The starting design is a 69-residue minibinder that rests two helices against its target, the glycine cleavage system H protein of Ectocarpus.

Target: MASVAVARFSGALRSGAAVRTMRAFTGPSPSLARTGWLAAGAGNKRCMSTVYAESHEYLTVEGDTAKVGITAFAAKALGDVVFVDLPEVGDELEAGDSFGSVESVKAASDVYSPASGEVLEVNEALTESPGILNEDPMGKGWFIKIKMTEPAPDTLMDPAAYETHCEDSA

Starting design: SPGHSERARRRRRMIRKLEKKIANIKVYIARYERALAAAGGKSETLKEDIATLKRLLAETEAELRAARQ

Structure prediction before any mutation:
């Protein structure tokens, strides 16, 4: 019998940073055609690129592997993080699956994988010291690294689209 | 059987995670209580945050007791 006091709206991180019950009903997602803004041609060795989910997860793709975490916008909205629950190495994820959770002084939220893949690494430093997420969410505060089993979904946002998403959600 | 060993490992991992969460919550309670004292006891936001952390601590301690049974 856990959790009634922790039963926060999971949509807070999915829909934006606020704990409000605002519906994040947006019109059609713009311009994820820019998922292909990686250099033209089928070259391997492409530099890293980062795309974003509407629920504020990021996916930094390098070759067929990717790093997943939550953005600075999401971390700021959460406040001081007390707990991060992450999956195990070898777990298989589908795009959109919840793979873990974050709990802060202000809120608790599930964290969703932007892409399909197998978990290669889990950030043990983050689970030992969750405050890293508040300090450096895009760097040291990564959650998992995955071996992608499918290309990243076309619905993910490039940085410009994500910035607009955050502004519209404020 | 492998099922028993795997289940026992998952249980021990869950216990360690709950213990870590409790430790973290206690650190934040102490930090926020010091901040409230530095503010002369006059921050309603800090009082609310401390109350929330204490409720979360009690819930997490109950989860840990259940996991250990």
């Amino acid at each position: 019998m856990a959790s009634v006091a922790v039963a926060r709206f999971s949509g807070a991180l999915r829909s934006g940073a606020a704990v409000r019950t605002m519906r994040a009903f947006t019109g059609p997602s713009p311009s994820l055609a820019r998922t292909g803004w990686l250099a033209a041609g089928a070259g391997n060795k492409r530099c890293m690129s980062t795309v974003y989910a509407e629920s504020h997860e990021y996916l930094t793709v390098e070759g067929d592997t990717a790093k997943v975490g939550i953005t600075a916008f999401a971390a700021k909205a959460l406040g001081d993080v007390v707990f991060v629950d992450l999956p195990e190495v070898g777990d298989e994820l589908e795009a959109g699956d919840s793979f873990g959770s974050v709990e802060s002084v202000k809120a608790a939220s599930d964290v969703y994988s932007p892409a399909s893949g197998e978990v290669l690494e889990v950030n043990e430093a983050l689970t030992e010291s969750p405050g890293i997420l508040n300090e450096d969410p895009m760097g040291k505060g990564w959650f998992i690294k995955i071996k992608m089993t499918e290309p990243a979904p076309d619905t993910l946002m490039d940085p410009a689209a994500y910035e607009t998403h955050c502004e519209d959600s404020a | 059987s492998p099922g028993h060993s795997e289940r026992a490992r998952r249980r021990r991992r869950m216990i360690r995670k709950l213990e870590k969460k409790i430790a973290n919550i206690k650190v934040y309670i102490a930090r926020y209580e010091r901040a409230l004292a530095a503010a002369g006891g006059k921050s309603e936001t800090l009082k609310e945050d401390i109350a929330t952390l204490k409720r979360l601590l009690a819930e997490t301690e109950a989860e840990l007791r259940a996991a250990r049974q």

All structures and binding outcomes here are predictions from modeled complexes, not measurements.

Helix 1 lies across the target's hydrophobic Val82 and Phe83 and forms salt bridges with the surrounding Asp85, Glu88, Glu103 and Glu128. Farther along, its tyrosines meet target Asp80, while helix 2 leans mainly on target Val105.

## Round 1: p.Asp49Gln

Binder Asp49, in helix 2, rests against target Val105. Glutamine here is predicted to weaken binding. It only grazes the valine, and binder Leu56 loses contact with target Glu103, suggesting that the longer, neutral side chain seats this helix less well.

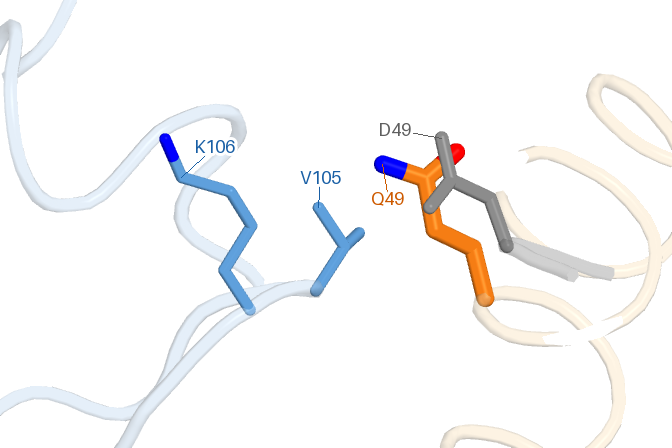
The p.Asp49Gln substitution near target Val105 and Lys106, with the old side chain gray, the new one orange and target residues blue. Here and below, any dashes link polar atoms that lie close in one sampled model; only those that persist from model to model count as bonds in the text.

## Round 2: p.Lys17His

In helix 1, binder Lys17 lies against target Phe83 and forms a salt bridge with Asp85. With histidine, predicted affinity decreases sharply. The bridge disappears, little contact with Phe83 remains, and the binder shifts. Histidine probably lacks the reach and dependable charge to serve both partners.

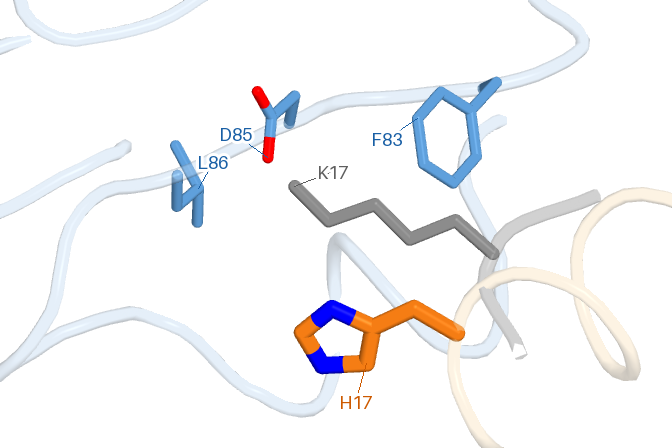
The p.Lys17His substitution beside target Phe83, Asp85 and Leu86.

## Round 3: p.Tyr28Asp

Binder Tyr28, also in helix 1, covers target Asp80 and Val82. Aspartate makes a far poorer predicted binder. The complex cannot be modeled reliably, plausibly because a negative charge now faces Asp80.

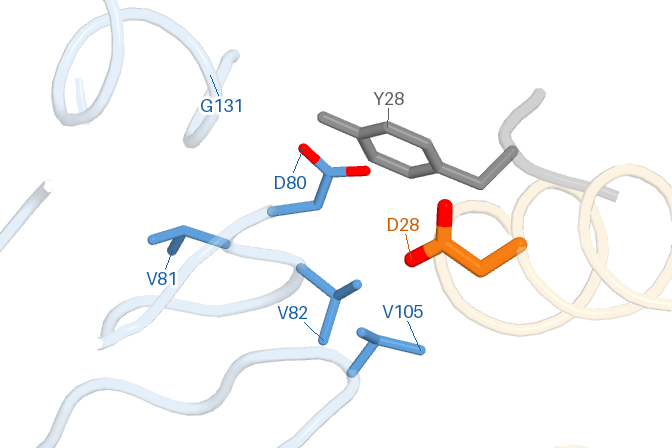
The p.Tyr28Asp substitution with target Asp80, Val81 and Val82.

## Round 4: p.Tyr28Asp + p.Tyr32Trp

The same aspartate comes with a substitution at binder Tyr32, which hydrogen-bonds to target Asp80 and touches Val105. The pair is predicted to destabilize the complex greatly. Again no trustworthy pose emerges. Tryptophan does not rescue the aspartate, and its own effect remains unknown.

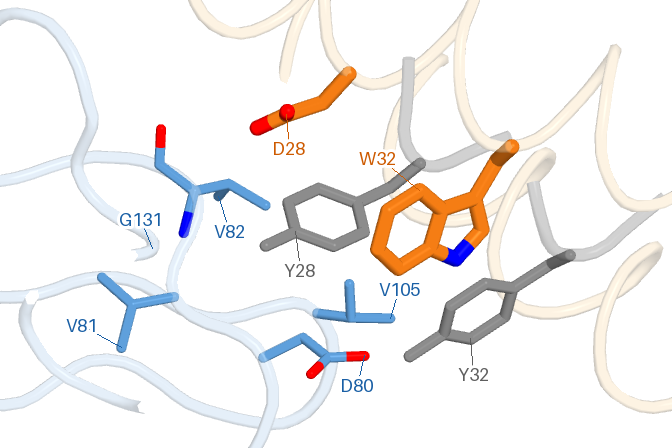
The p.Tyr28Asp + p.Tyr32Trp pair near target Asp80, Val82 and Val105.

## Round 5: p.Tyr28His + p.Asp49Ser

This round replaces binder Tyr28, over target Asp80 and Val82, and binder Asp49, against target Val105. Predicted affinity decreases. Histidine keeps both of the tyrosine's partners, but serine finds no lasting contact, and binder Leu56 leaves target Glu103. Helix 2 may be loosened, though either substitution could be responsible.

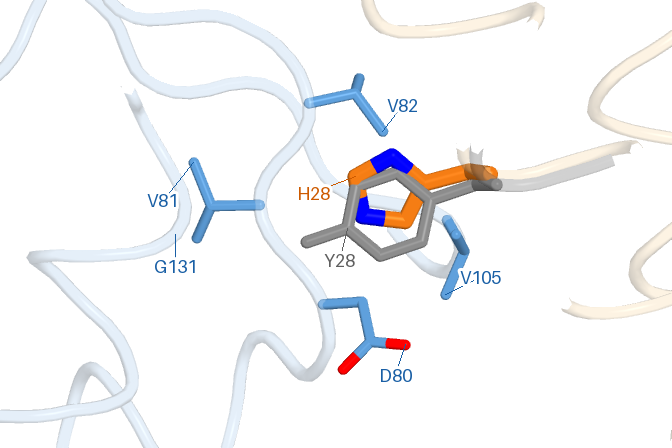
The p.Tyr28His substitution beside target Asp80 and Val82.

## Round 6: p.Tyr32Phe

Binder Tyr32 offers its hydroxyl to target Asp80 and its ring to Val105. Removing the hydroxyl is predicted to weaken binding. Phenylalanine still meets Val105, but the hydrogen bond is gone and the binder moves, so that bond probably helps position helix 1.

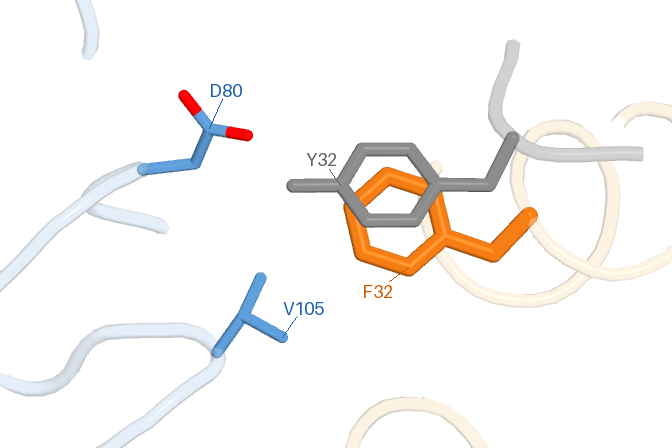
The p.Tyr32Phe substitution with target Asp80 and Val105.

## Round 7: p.Lys21Glu

Binder Lys21, in helix 1, lies on target Phe83 and pairs with Glu103. Reversing its charge is predicted to destabilize the complex severely. The binder's placement becomes uncertain, and repulsion from Glu103 is a likely cause.

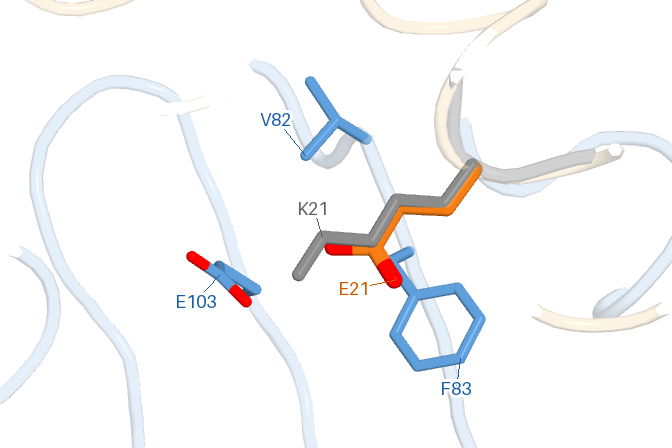
The p.Lys21Glu variant laid onto the earlier design's pose, near target Val82, Phe83 and Glu103.

## Round 8: p.Leu56Phe

On helix 2, binder Leu56 touches target Glu103. The phenylalanine variant is a poorer predicted binder. Its ring settles against target Val105 instead, perhaps because a rigid aromatic group fits badly beside the glutamate.

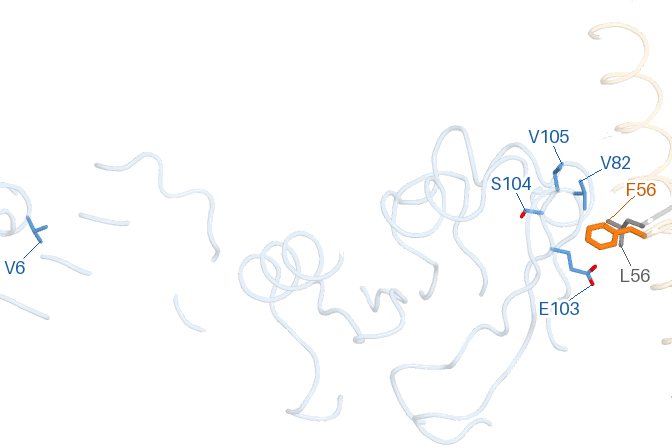
The p.Leu56Phe substitution near target Glu103, Ser104 and Val105.

## Round 9: p.Leu56Lys

The same leucine, beside target Glu103, now becomes lysine. Predicted affinity is essentially unchanged. Lysine forms a salt bridge with Glu103 and reaches target Val105, gains that may be offset by the cost of stripping water from the charges. The starting sequence remains the working design.

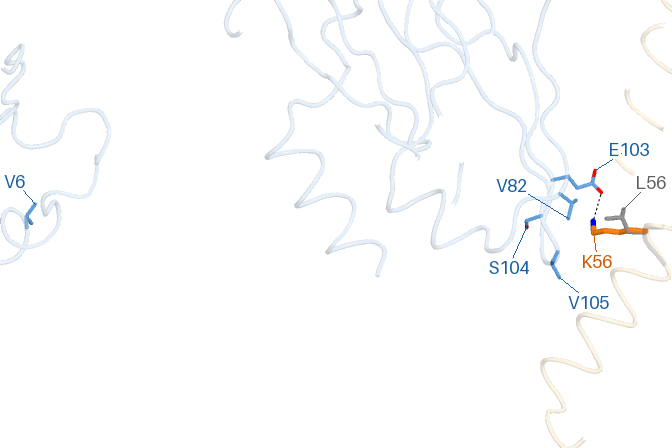
The p.Leu56Lys substitution near target Glu103, Ser104 and Val105.

## Round 10: p.Lys20Glu

Binder Lys20, in helix 1, forms a salt bridge with target Glu128. Glutamate leaves predicted binding about the same and is not kept. It merely brushes target Thr127 and Glu128, so the original bridge seems to contribute little.

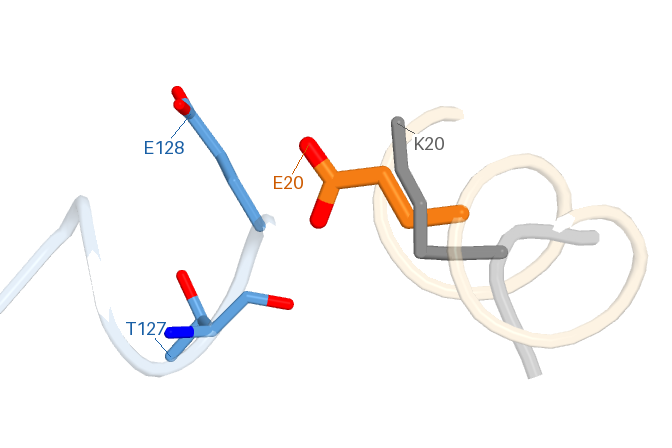
The p.Lys20Glu substitution beside target Thr127 and Glu128.

## Round 11: p.Leu53Pro

Binder Leu53 presses on target Val105 from helix 2. Proline is predicted to weaken binding greatly. It makes no stable contact, and binder Tyr32 and Asp49 also lose Val105, although Tyr28 picks it up. Lacking a backbone amide hydrogen, proline probably distorts the helix.

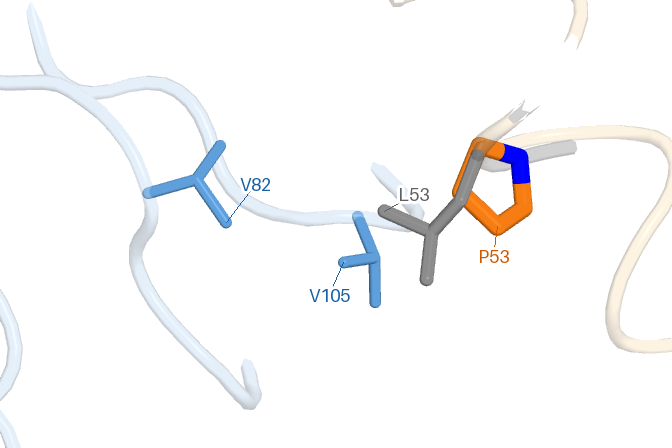
The p.Leu53Pro substitution with target Val82 and Val105.

## Round 12: p.Lys20Tyr

Binder Lys20, the partner of target Glu128, now becomes tyrosine. This is predicted to strengthen binding, and the variant becomes the working design. Tyrosine both lies against Glu128 and hydrogen-bonds to it, suggesting that covering this surface matters more than matching its charge. Nearby, binder Lys17 gains a hydrogen bond to the backbone of target Leu86, and binder Asn24 switches its backbone partner from target Val82 to Glu128.

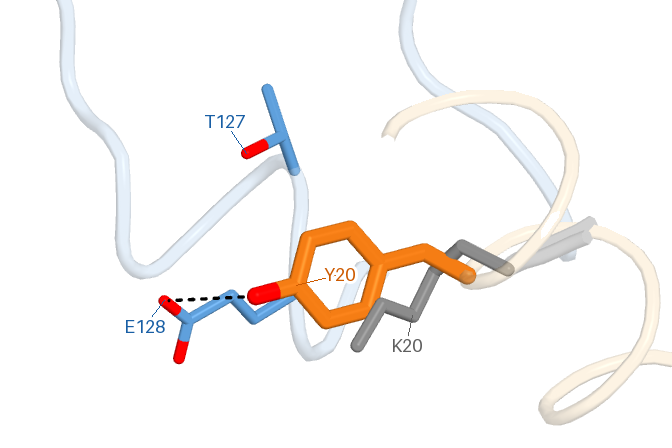
The p.Lys20Tyr substitution beside target Thr127 and Glu128.

## Round 13: p.Tyr28Leu

In the working design, Tyr28 covers target Asp80 and Val82 and hydrogen-bonds to the backbone of Val81. With leucine, predicted affinity increases, and the substitution is carried forward. Leucine touches only Asp80, so the contacts do not explain the gain. Its smaller size or greater helix propensity might help.

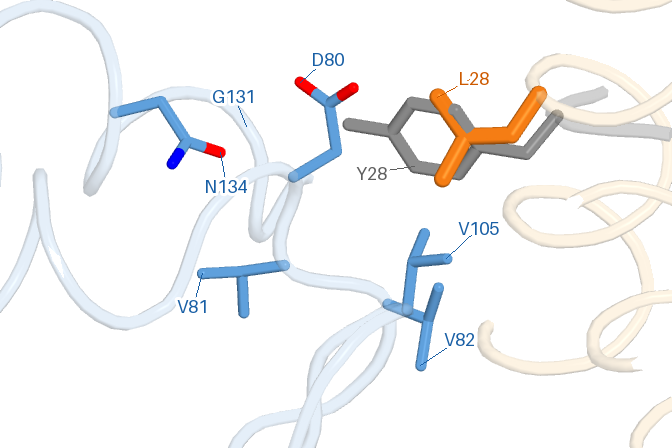
The p.Tyr28Leu substitution with target Asp80, Val81 and Val82.

## Round 14: p.Met14Trp + p.Asn24Thr

Both positions lie in helix 1. Binder Met14 has no consistent partner, while Asn24 touches target Pro130 and hydrogen-bonds to the backbone of Glu128. Together the substitutions are predicted to stabilize the complex, and both enter the working design.

Tryptophan reaches target Phe83, and threonine gives up the hydrogen bond but nestles against target Val82 and Pro130. Binder Tyr20 and Lys21 also gain contacts, with target Thr127 and Val82 respectively. Broader nonpolar packing is a plausible explanation, though neither substitution can be credited alone.

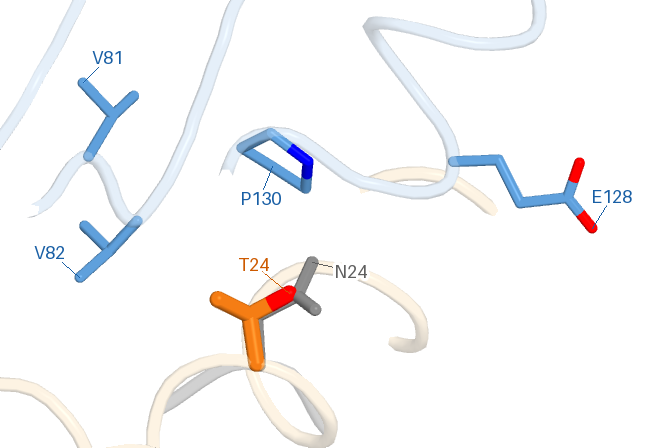
The p.Asn24Thr substitution among target Val82, Glu128 and Pro130.

## Round 15: p.Lys21Trp

Binder Lys21 now spans target Val82 and Phe83 while bridging to Glu103. Tryptophan gives a much poorer predicted binder. It contacts target Phe9 and Phe83, but the bridge is lost and the binder is displaced, separating its Trp14, Tyr20 and Thr24 from target Phe83, Thr127 and Pro130 respectively. Together with round 7, this suggests that the site needs a slender, positive side chain.

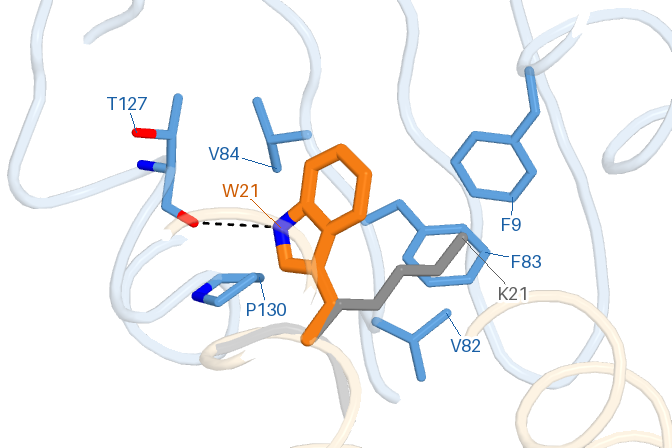
The p.Lys21Trp substitution near target Phe9, Val82 and Phe83, with the old binder laid onto the new pose.

## Round 16: p.Trp14Tyr + p.Leu53Met

Binder Trp14 rests on target Phe83, and binder Leu53 on target Val105. With both replaced, predicted affinity decreases steeply, and neither substitution is kept. Methionine still meets Val105, whereas tyrosine has no lasting hold on the target. The lost Phe83 contact may be the cause, but an effect of methionine cannot be excluded.

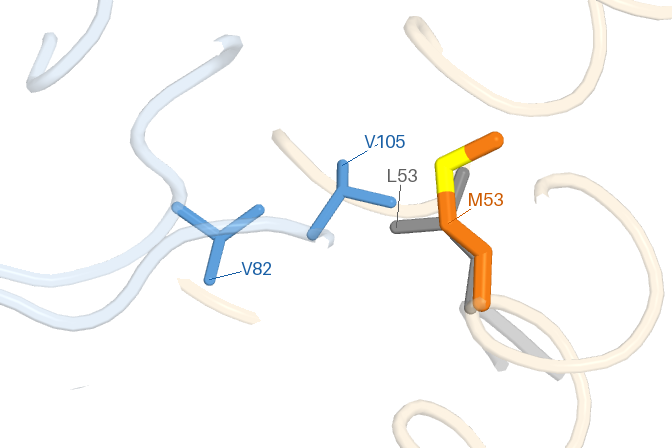
The p.Leu53Met substitution with target Val82 and Val105.

## What the target favors

The best design is that of round 14, carrying p.Met14Trp + p.Lys20Tyr + p.Asn24Thr + p.Tyr28Leu. It is a far better predicted binder than the start, and its interface is modeled with confidence.

Final design: SPGHSERARRRRRWIRKLEYKIATIKVLIARYERALAAAGGKSETLKEDIATLKRLLAETEAELRAARQ

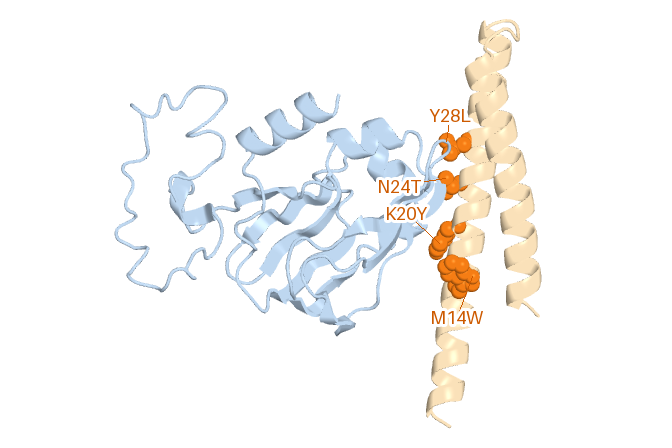
The whole final complex, with the target pale blue, the binder pale orange and side chains that differ from the start as orange spheres.

The predictions favor a helix 1 that covers target Val82, Phe83 and Pro130 while reaching the acidic residues around them. Binder Lys17 and Lys21 appear central, laying their hydrocarbon stems on Phe83 and pairing their charges with Asp85 and Glu103. Binder Arg13 and Arg31 add salt bridges to target Glu88 and Asp80, and binder Ile25 touches Val82, though these three positions are untested.

Elsewhere on that helix, the models prefer tryptophan at 14 together with threonine at 24, tyrosine at 20, leucine at 28, and a tyrosine at 32 whose hydroxyl reaches target Asp80. On helix 2, they favor keeping Asp49 and Leu53 against target Val105, while position 56 accepts leucine or lysine.

They argue against histidine at 17, an acid at 21 or 28, bulky rings at 21 or 56, and proline at 53. Salt bridges are best judged individually: losing one at 20 or adding one at 56 hardly alters predicted affinity, whereas every tested replacement of the lysines over target Phe83 lowers it greatly.